Mutating a nanobody against ribosomal protein uL24

The target is large ribosomal subunit protein uL24 from an unclassified member of Candidatus Dependentiae.

Target sequence: MKMKKNDLVVVVSGDDKGKTGPIIDVSSKKGKVKVQNVGVAVRHARARRQGETSGIRKQERWIDASNVKKIEQ

Starting nanobody, numbered sequentially along the chain: QVQLVETGGGLVQAGGSLRLSCVASGGSFEILQVGWFRQAPGKERDFVAGIMANNGYIYYQDSVKGRFTISRDNAKNTVYLQMNSLKPEDTAVYYCKALVMRPGRGIELKYVWGRGTLVTVSS

Structure prediction before any mutation:
Amino acid sequence: MKMKKNDLVVVVSGDDKGKTGPIIDVSSKKGKVKVQNVGVAVRHARARRQGETSGIRKQERWIDASNVKKIEQ
Amino acid sequence: QVQLVETGGGLVQAGGSLRLSCVASGGSFEILQVGWFRQAPGKERDFVAGIMANNGYIYYQDSVKGRFTISRDNAKNTVYLQMNSLKPEDTAVYYCKALVMRPGRGIELKYVWGRGTLVTVSS
Repeated sequence: MKMKKNDLVVVVSGDDKGKTGPIIDVSSKKGKVKVQNVGVAVRHARARRQGETSGIRKQERWIDASNVKKIEQ
Repeated sequence: QVQLVETGGGLVQAGGSLRLSCVASGGSFEILQVGWFRQAPGKERDFVAGIMANNGYIYYQDSVKGRFTISRDNAKNTVYLQMNSLKPEDTAVYYCKALVMRPGRGIELKYVWGRGTLVTVSS
């Protein structure tokens, strides 16, 4: 099934099984998608200069499209 | 079997407010997504607002943004629709719909509808 940005999906296998959200990015070439707030990695961004604040970055990882299923509104 | 029951409908004057509730009960299940829909007389059932259970992602039909707020109370298995600044065109039967998951060898997904609650907005 062809996936598009903003399609609502559910993860059907793996550690994120049962999680839902909109698709936020598609890699058709690699057969992968990113789903908002699914598979989020937390990173600490190091301050590079004096006066810059260290921060936390949250980034969705790529998920194989075969592991998601489109759902209705 | 999972059942959804809507409450909170009634008659209200234009500009008024109502809060609808959708209570889920029955069996062993996990709710993944809940949505509110409405059906005005002579029209098709239209999407109003939705919420994803796992992360709280919320989405609205454009015509209700800023006036309606969807929210969830996990402890009560209840989803709310706060409707403010109501207009006569909001008159409809309001339904909740849930995507539920049953435990099993594979993921088993099912949509469940409530029976609806009538909202009438008078001018």

Every structure and outcome described here is a computational prediction, not a laboratory measurement.

1. Following N54→D + G56→D, the complex shows greatly impaired predicted binding relative to the parent sequence, meaning the best design so far. In the binder's CDR2, N54 rests against target K19 and hydrogen bonds to the backbone and side chain of target T20, while G56 has no stable partner. The candidate cannot be placed reliably on the target, so its new contacts are unknown. Nearby negative charges may repel each other, or the loop may need the flexibility of glycine.

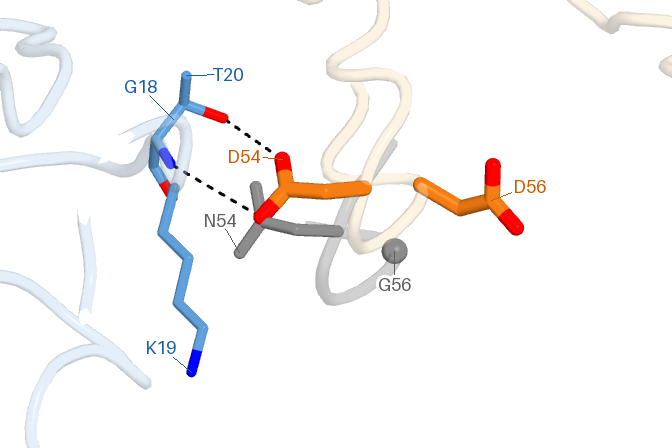
N54→D + G56→D near target G18, K19 and T20, with old side chains in gray, new ones in orange and target residues in blue. Throughout, dashed lines are the polar contacts of just the one model drawn; only those that persist from model to model count as bonds in the text.

2. N54→D + P103→R is likely a major setback. Aspartate has nearly the shape of asparagine, but it brings a charge to the contact with target T20 and lacks the amide's hydrogen bond donor. Binder P103, in CDR3, has no lasting contact to lose, although proline can constrain a loop. No dependable binding geometry emerges. The recurrence of N54→D makes it a suspect, without isolating it.

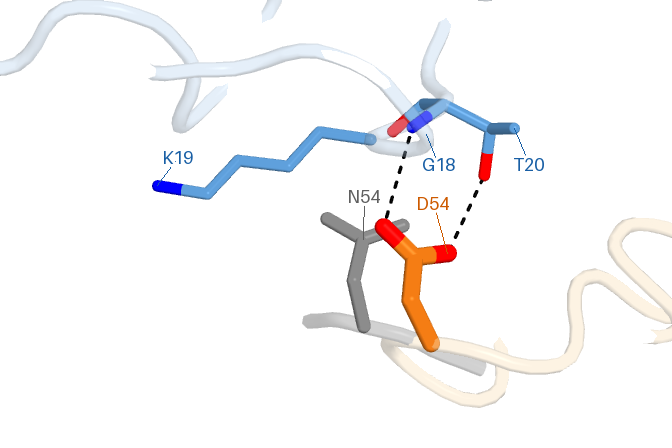
N54→D beside target G18, K19 and T20.

3. Consider N54→A + L99→A, which is predicted to hurt binding severely. Alanine removes both the amide that binder N54 offers to target T20 and most of the hydrophobic side chain that binder L99 lays against target I71. The position of the resulting nanobody is uncertain. Trimming a polar contact in CDR2 and a nonpolar one in CDR3 plausibly leaves too little to hold it.

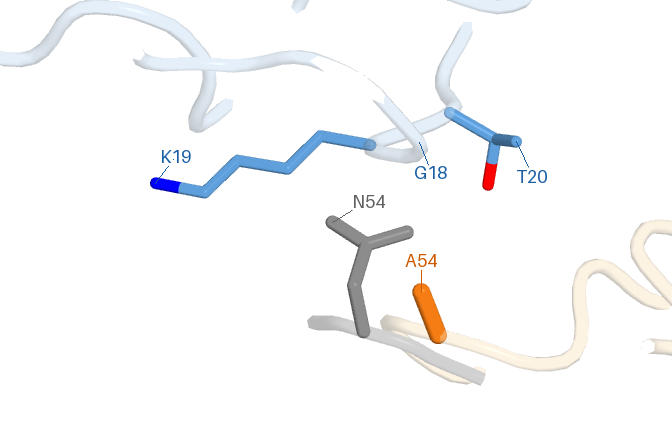
N54→A with target G18, K19 and T20.

4. The mutations modeled here are K97→E + I107→F, and they appear to impair binding sharply. In the parent sequence, K97 forms a salt bridge with target E72 and a hydrogen bond to the backbone of target Q73, while I107 lies against target V12 and K17. The candidate has no well-defined placement. Glutamate would turn the attraction to E72 into repulsion, an appealing explanation, although the bulkier phenylalanine may also contribute.

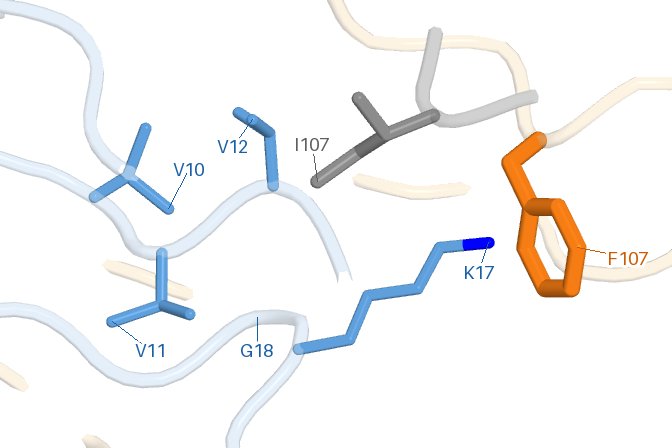
I107→F overlaid on the parent's pose, with target V10, V11, V12, K17 and G18.

5. Compared with the parent sequence, the Y59→L + L99→T candidate is judged far worse in predicted binding. Binder Y59 ordinarily touches target L8 and Q73, and binder L99 meets target I71. Leucine lacks the reach and flat ring of tyrosine, and threonine is shorter and more polar than leucine. Poorer coverage of these target residues is a reasonable inference, but there is no trustworthy structure to confirm it.

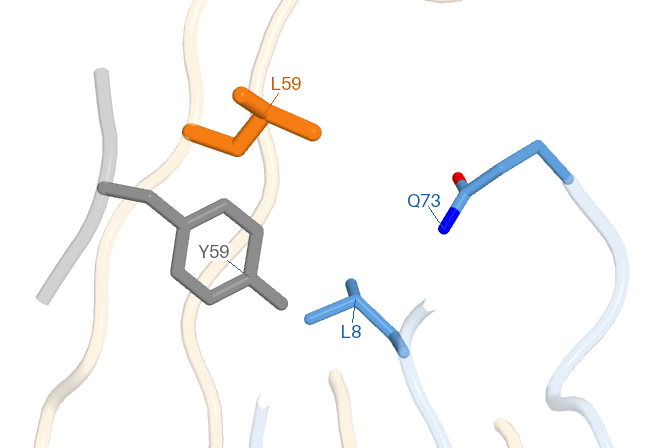
Y59→L beside target L8 and Q73.

6. Given N54→D + I58→L + P103→R, computed binding drops steeply. Of these binder positions, only N54 steadily engages the target, at K19 and T20. The candidate amounts to candidate 2 with a conservative change at position 58, and it likewise finds no convincing orientation. The added leucine evidently provides no rescue.

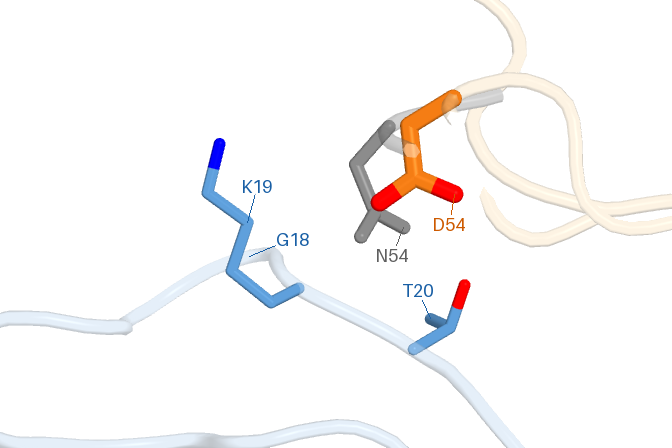
The N54→D site and target G18, K19 and T20.

7. Following Q33→A + Y57→I + Y59→W, the modeled complex shows much weaker binding. In the parent, Q33 of CDR1 hydrogen bonds to the backbone of target E72, Y57 leans on target P22 and Q36, and Y59 covers target L8 and Q73. Alanine gives up the amide, isoleucine gives up a ring, and tryptophan demands more room. With the new arrangement unresolved, the loss cannot be divided among them.

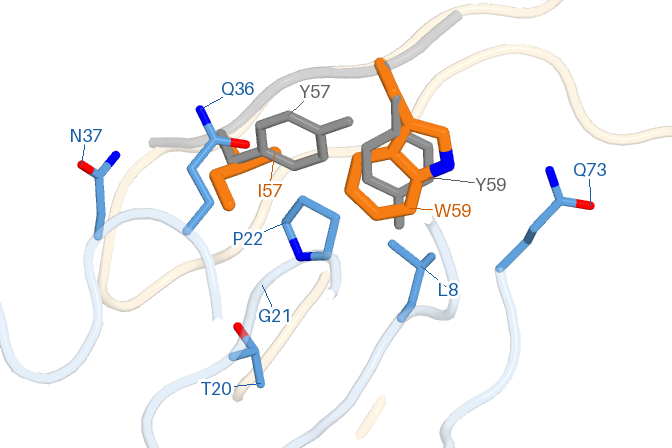
Y59→W and Y57→I superimposed on the parent's pose, with target L8, T20, G21, P22, Q36, N37 and Q73.

8. Q33→R + M52→V + Y59→Q is likely a wash. Binder R33 trades the hydrogen bond to the target E72 backbone for packing against target L8 and Q73. Where binder M52 spans target L8, T20 and G21, valine reaches only T20, and binder Q59 leaves Q73 and merely grazes L8. Elsewhere, binder Y57 picks up target L8 and binder M101 picks up target K17, while N54 loses its bond to the target T20 side chain. Gains seem to offset losses, and the parent sequence is retained.

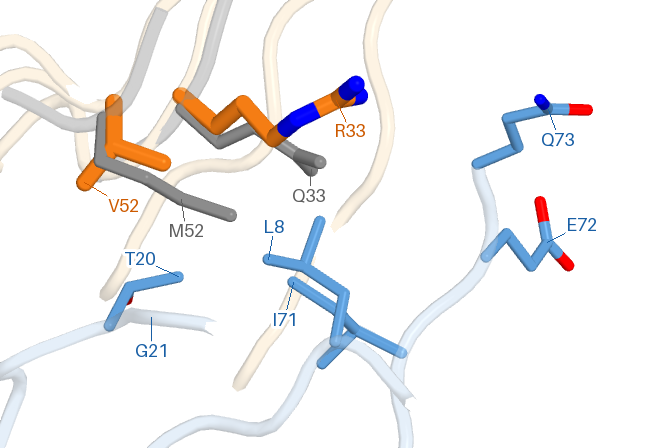
Q33→R and M52→V with target L8, T20, G21, I71, E72 and Q73.

9. Consider Y57→I + I107→L, which is expected to hurt binding badly. The first mutation removes the ring lying against target P22 and Q36, and the second shifts a side-chain branch beside target V12 and K17. No reliable complex is obtained. Aromatic rings often stack well on proline, so the lost tyrosine may matter, as it may in candidate 7, but the leucine cannot be excluded.

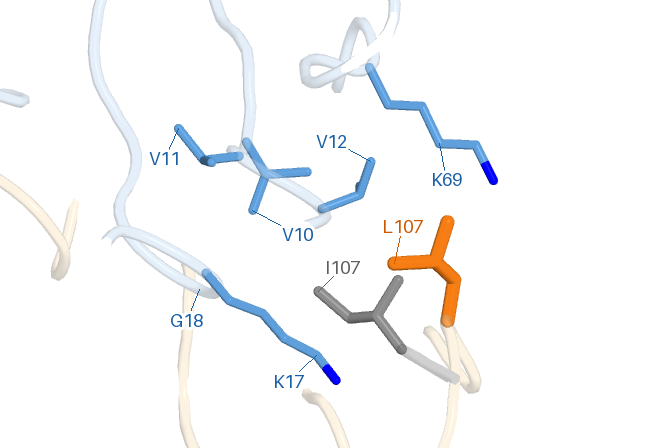
I107→L placed on the parent's pose, with target V10, V11, V12, K17, G18 and K69.

10. The model in this case carries L32→F + Q33→K + Y57→N, which appears to impair binding greatly. In the parent, L32 hydrogen bonds through its backbone to target T20, Q33 bonds to the backbone of target E72, and Y57 contacts target P22 and Q36. The replacement contacts cannot be established. A large ring at position 32 might displace CDR1, lysine might not reproduce the glutamine's bond, and asparagine offers much less packing surface than tyrosine.

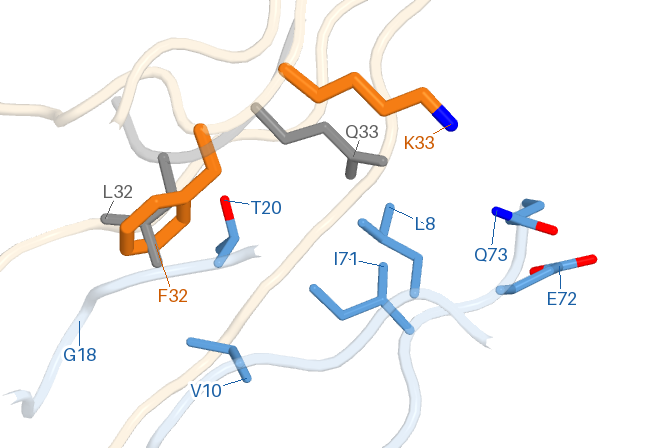
L32→F and Q33→K near target L8, V10, G18, T20, I71, E72 and Q73.

11. Set against the parent sequence, M52→W + N55→K has far worse predicted binding. Binder M52 fits against target L8, T20 and G21, while binder N55 hydrogen bonds to the backbone of target T20 and Q36 and touches N37. The candidate settles into no clear position. Rigid tryptophan may be too large for the methionine's space, and lysine is probably too long to copy the asparagine's bonds.

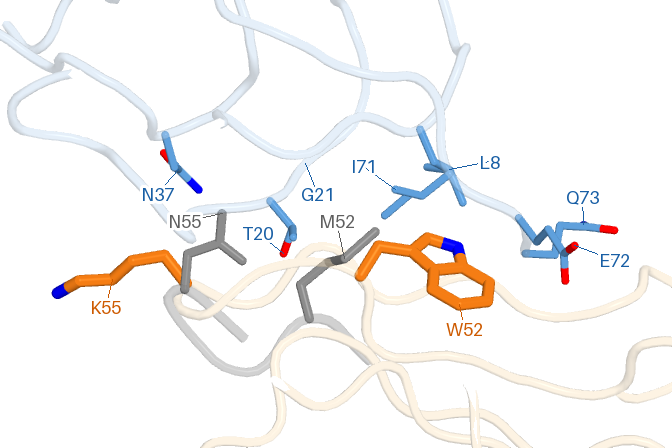
M52→W + N55→K overlaid on the parent's pose, with target L8, T20, G21, N37, I71, E72 and Q73.

12. Given S28→T + M52→L, predicted binding rises. Binder position 28 has no persistent target contact before or after. Binder L52 keeps the packing against target T20 and G21 but releases target L8, which binder Y57 now touches. Leucine is hydrophobic like methionine but less flexible, which may suit the surface of this strand, although an indirect effect of T28 remains possible. Both mutations enter the parent sequence.

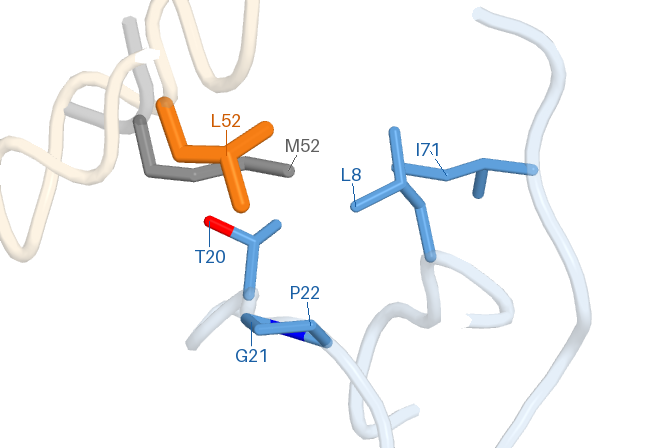
M52→L with target L8, T20, G21, P22 and I71.

13. Following L32→F + I107→T, the complex shows severely impaired computed binding. In the new parent, L32 sits against target T20, and I107 against target V12 and K17. The candidate yields no credible docking arrangement. Phenylalanine may crowd the strand at T20, while threonine offers less nonpolar surface to the target's valine and the hydrocarbon stem of its lysine. Either change could account for the decline.

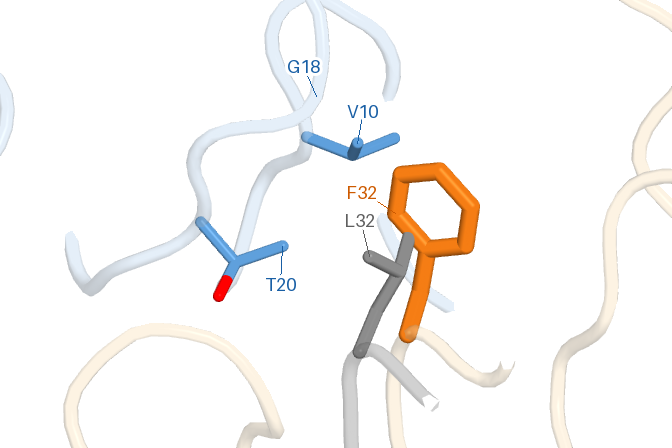
L32→F beside target V10, G18 and T20.

14. N54→D + P103→R + G106→P is likely a setback. In this parent, N54 hydrogen bonds to the backbone of target G18, whereas D54 bonds to the backbone and side chain of target T20. Aspartate can therefore occupy the site. Binder R103 only brushes target K17, and position 106 still has no regular partner. Meanwhile, binder K97 loses its bond to the backbone of target Q73. That loss, or the cost of partly burying a charge at position 54, may explain the result.

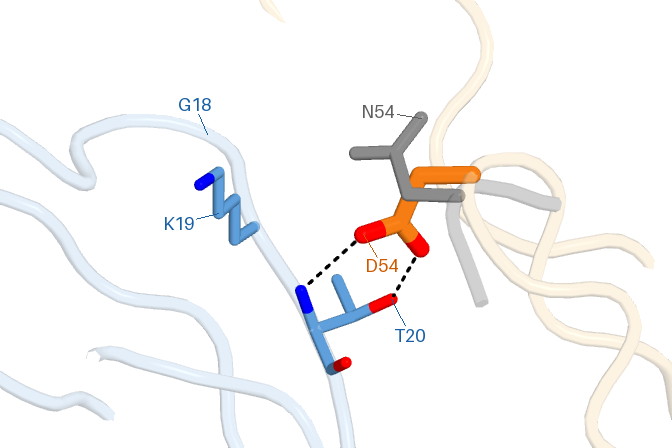
N54→D shown with target G18, K19 and T20.

15. Consider Q33→A + N54→D + G106→P, which is predicted to hurt binding greatly. Binder A33 loses the bond to the target E72 backbone, and D54 again exchanges target G18 for T20. Binder K97 also lets go of the target Q73 backbone, and M101 of target G18. New packing, of binder P106 against target V12 and binder F37 against target Q73, does not compensate. This suggests that hydrogen bonds to the end of the target chain are hard to replace with incidental packing.

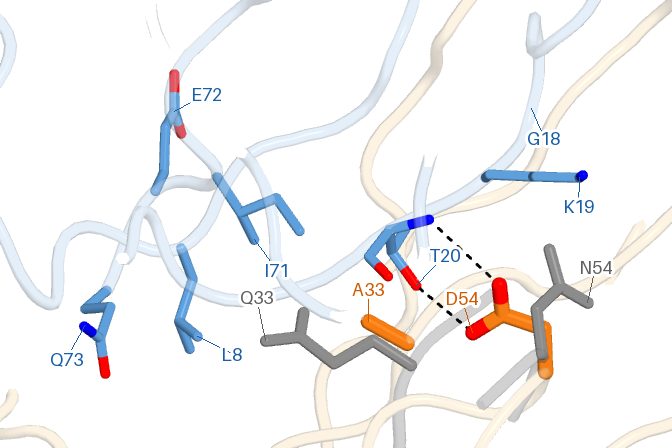
N54→D and Q33→A with target L8, G18, K19, T20, I71, E72 and Q73.

16. The mutations modeled here are L32→I + A53→L + P103→R, and they appear to enhance binding. Binder I32 keeps the contact with target T20 and adds V10, perhaps because it branches closer to the backbone. Binder R103 hydrogen bonds to the backbone of target K17, where proline offers no contact, and binder N55 gains packing against T20. Position 53 has no consistent partner as either residue. The added contacts plausibly explain the gain, though no mutation is isolated, and P103→R is evidently tolerable despite its presence in earlier losses. All three mutations join the parent sequence.

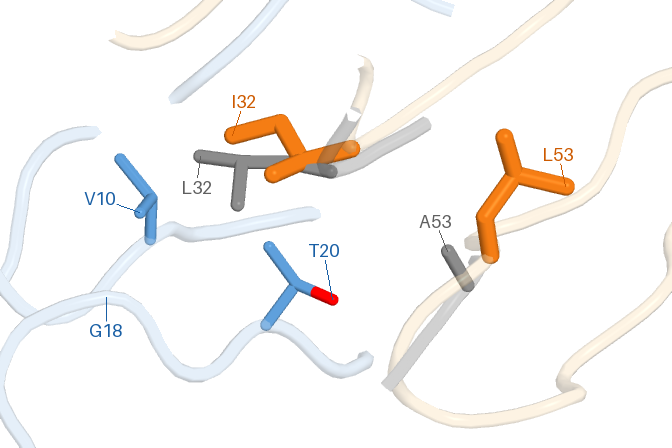
L32→I and A53→L near target V10, G18 and T20.

17. Compared with the parent sequence, I32→L + Q33→A + V100→L is judged far worse in predicted binding. Binder L32 retains target T20 but loses V10, A33 forfeits the bond to the target E72 backbone, and position 100 remains without a firm contact. Binder N55 loses its packing on target T20 and its bond to the Q36 backbone. As in candidate 15, binder F37 meets target Q73 while K97 loses its bond there. The CDR1 changes may thus loosen other parts of the interface, and the parent sequence stands.

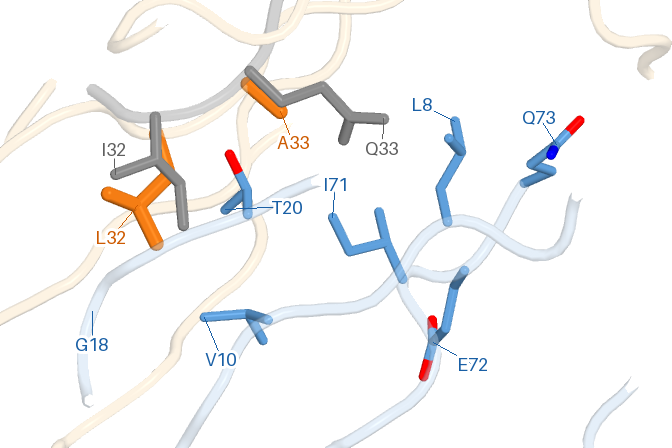
I32→L and Q33→A with target L8, V10, G18, T20, I71, E72 and Q73.

The best design overall is candidate 16, which carries S28→T + L32→I + M52→L + A53→L + P103→R relative to the start. Its interface is modeled with confidence, and its predicted binding is far better than that of the starting nanobody.

Final sequence: QVQLVETGGGLVQAGGSLRLSCVASGGTFEIIQVGWFRQAPGKERDFVAGILLNNGYIYYQDSVKGRFTISRDNAKNTVYLQMNSLKPEDTAVYYCKALVMRRGRGIELKYVWGRGTLVTVSS

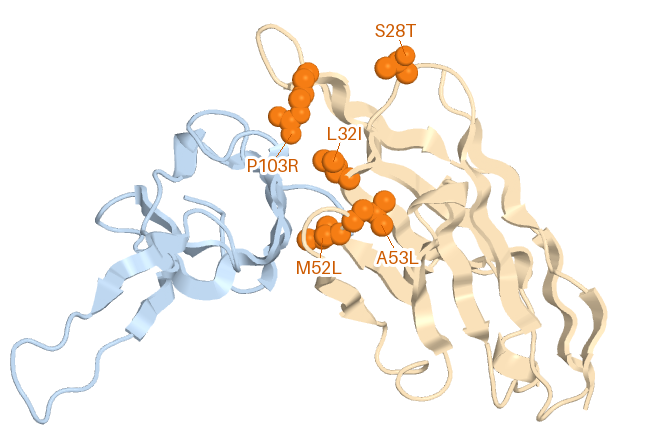
The final complex, with the target in pale blue, the binder in pale orange and side chains that differ from the start as orange spheres.

The predictions favor a binder that hydrogen bonds to the target's backbone in two regions. Around target K17 to T20, the neutral amides of binder N54 and N55 engage G18, T20 and nearby Q36, and the long side chain of binder R103 reaches K17. At the end of the target chain, binder Q33 and Y111 bond to the E72 backbone, while positively charged K97 pairs with the E72 side chain and bonds to Q73.

Around these bonds, the predictions favor medium-sized hydrophobic side chains: binder I32 on target V10 and T20, L52 on T20 and G21, L99 on I71, M101 on G18 and I107 on K17. Aromatic rings complete the surface, with binder Y57 on target L8 and P22, Y59 on L8 and Q73, and framework F47 on Q73. There is some latitude, since R33, V52 and Q59 together roughly match the starting design.

The predictions disfavor binders with aspartate at 54, glutamate at 97, alanine at 33, bulky rings at 32 or 52, a smaller residue at 99, or replacements for Y57 or I107. Each of these occurs only alongside other mutations, so the case for avoiding it is strongest where it recurs among different partners, as N54→D and Q33→A do.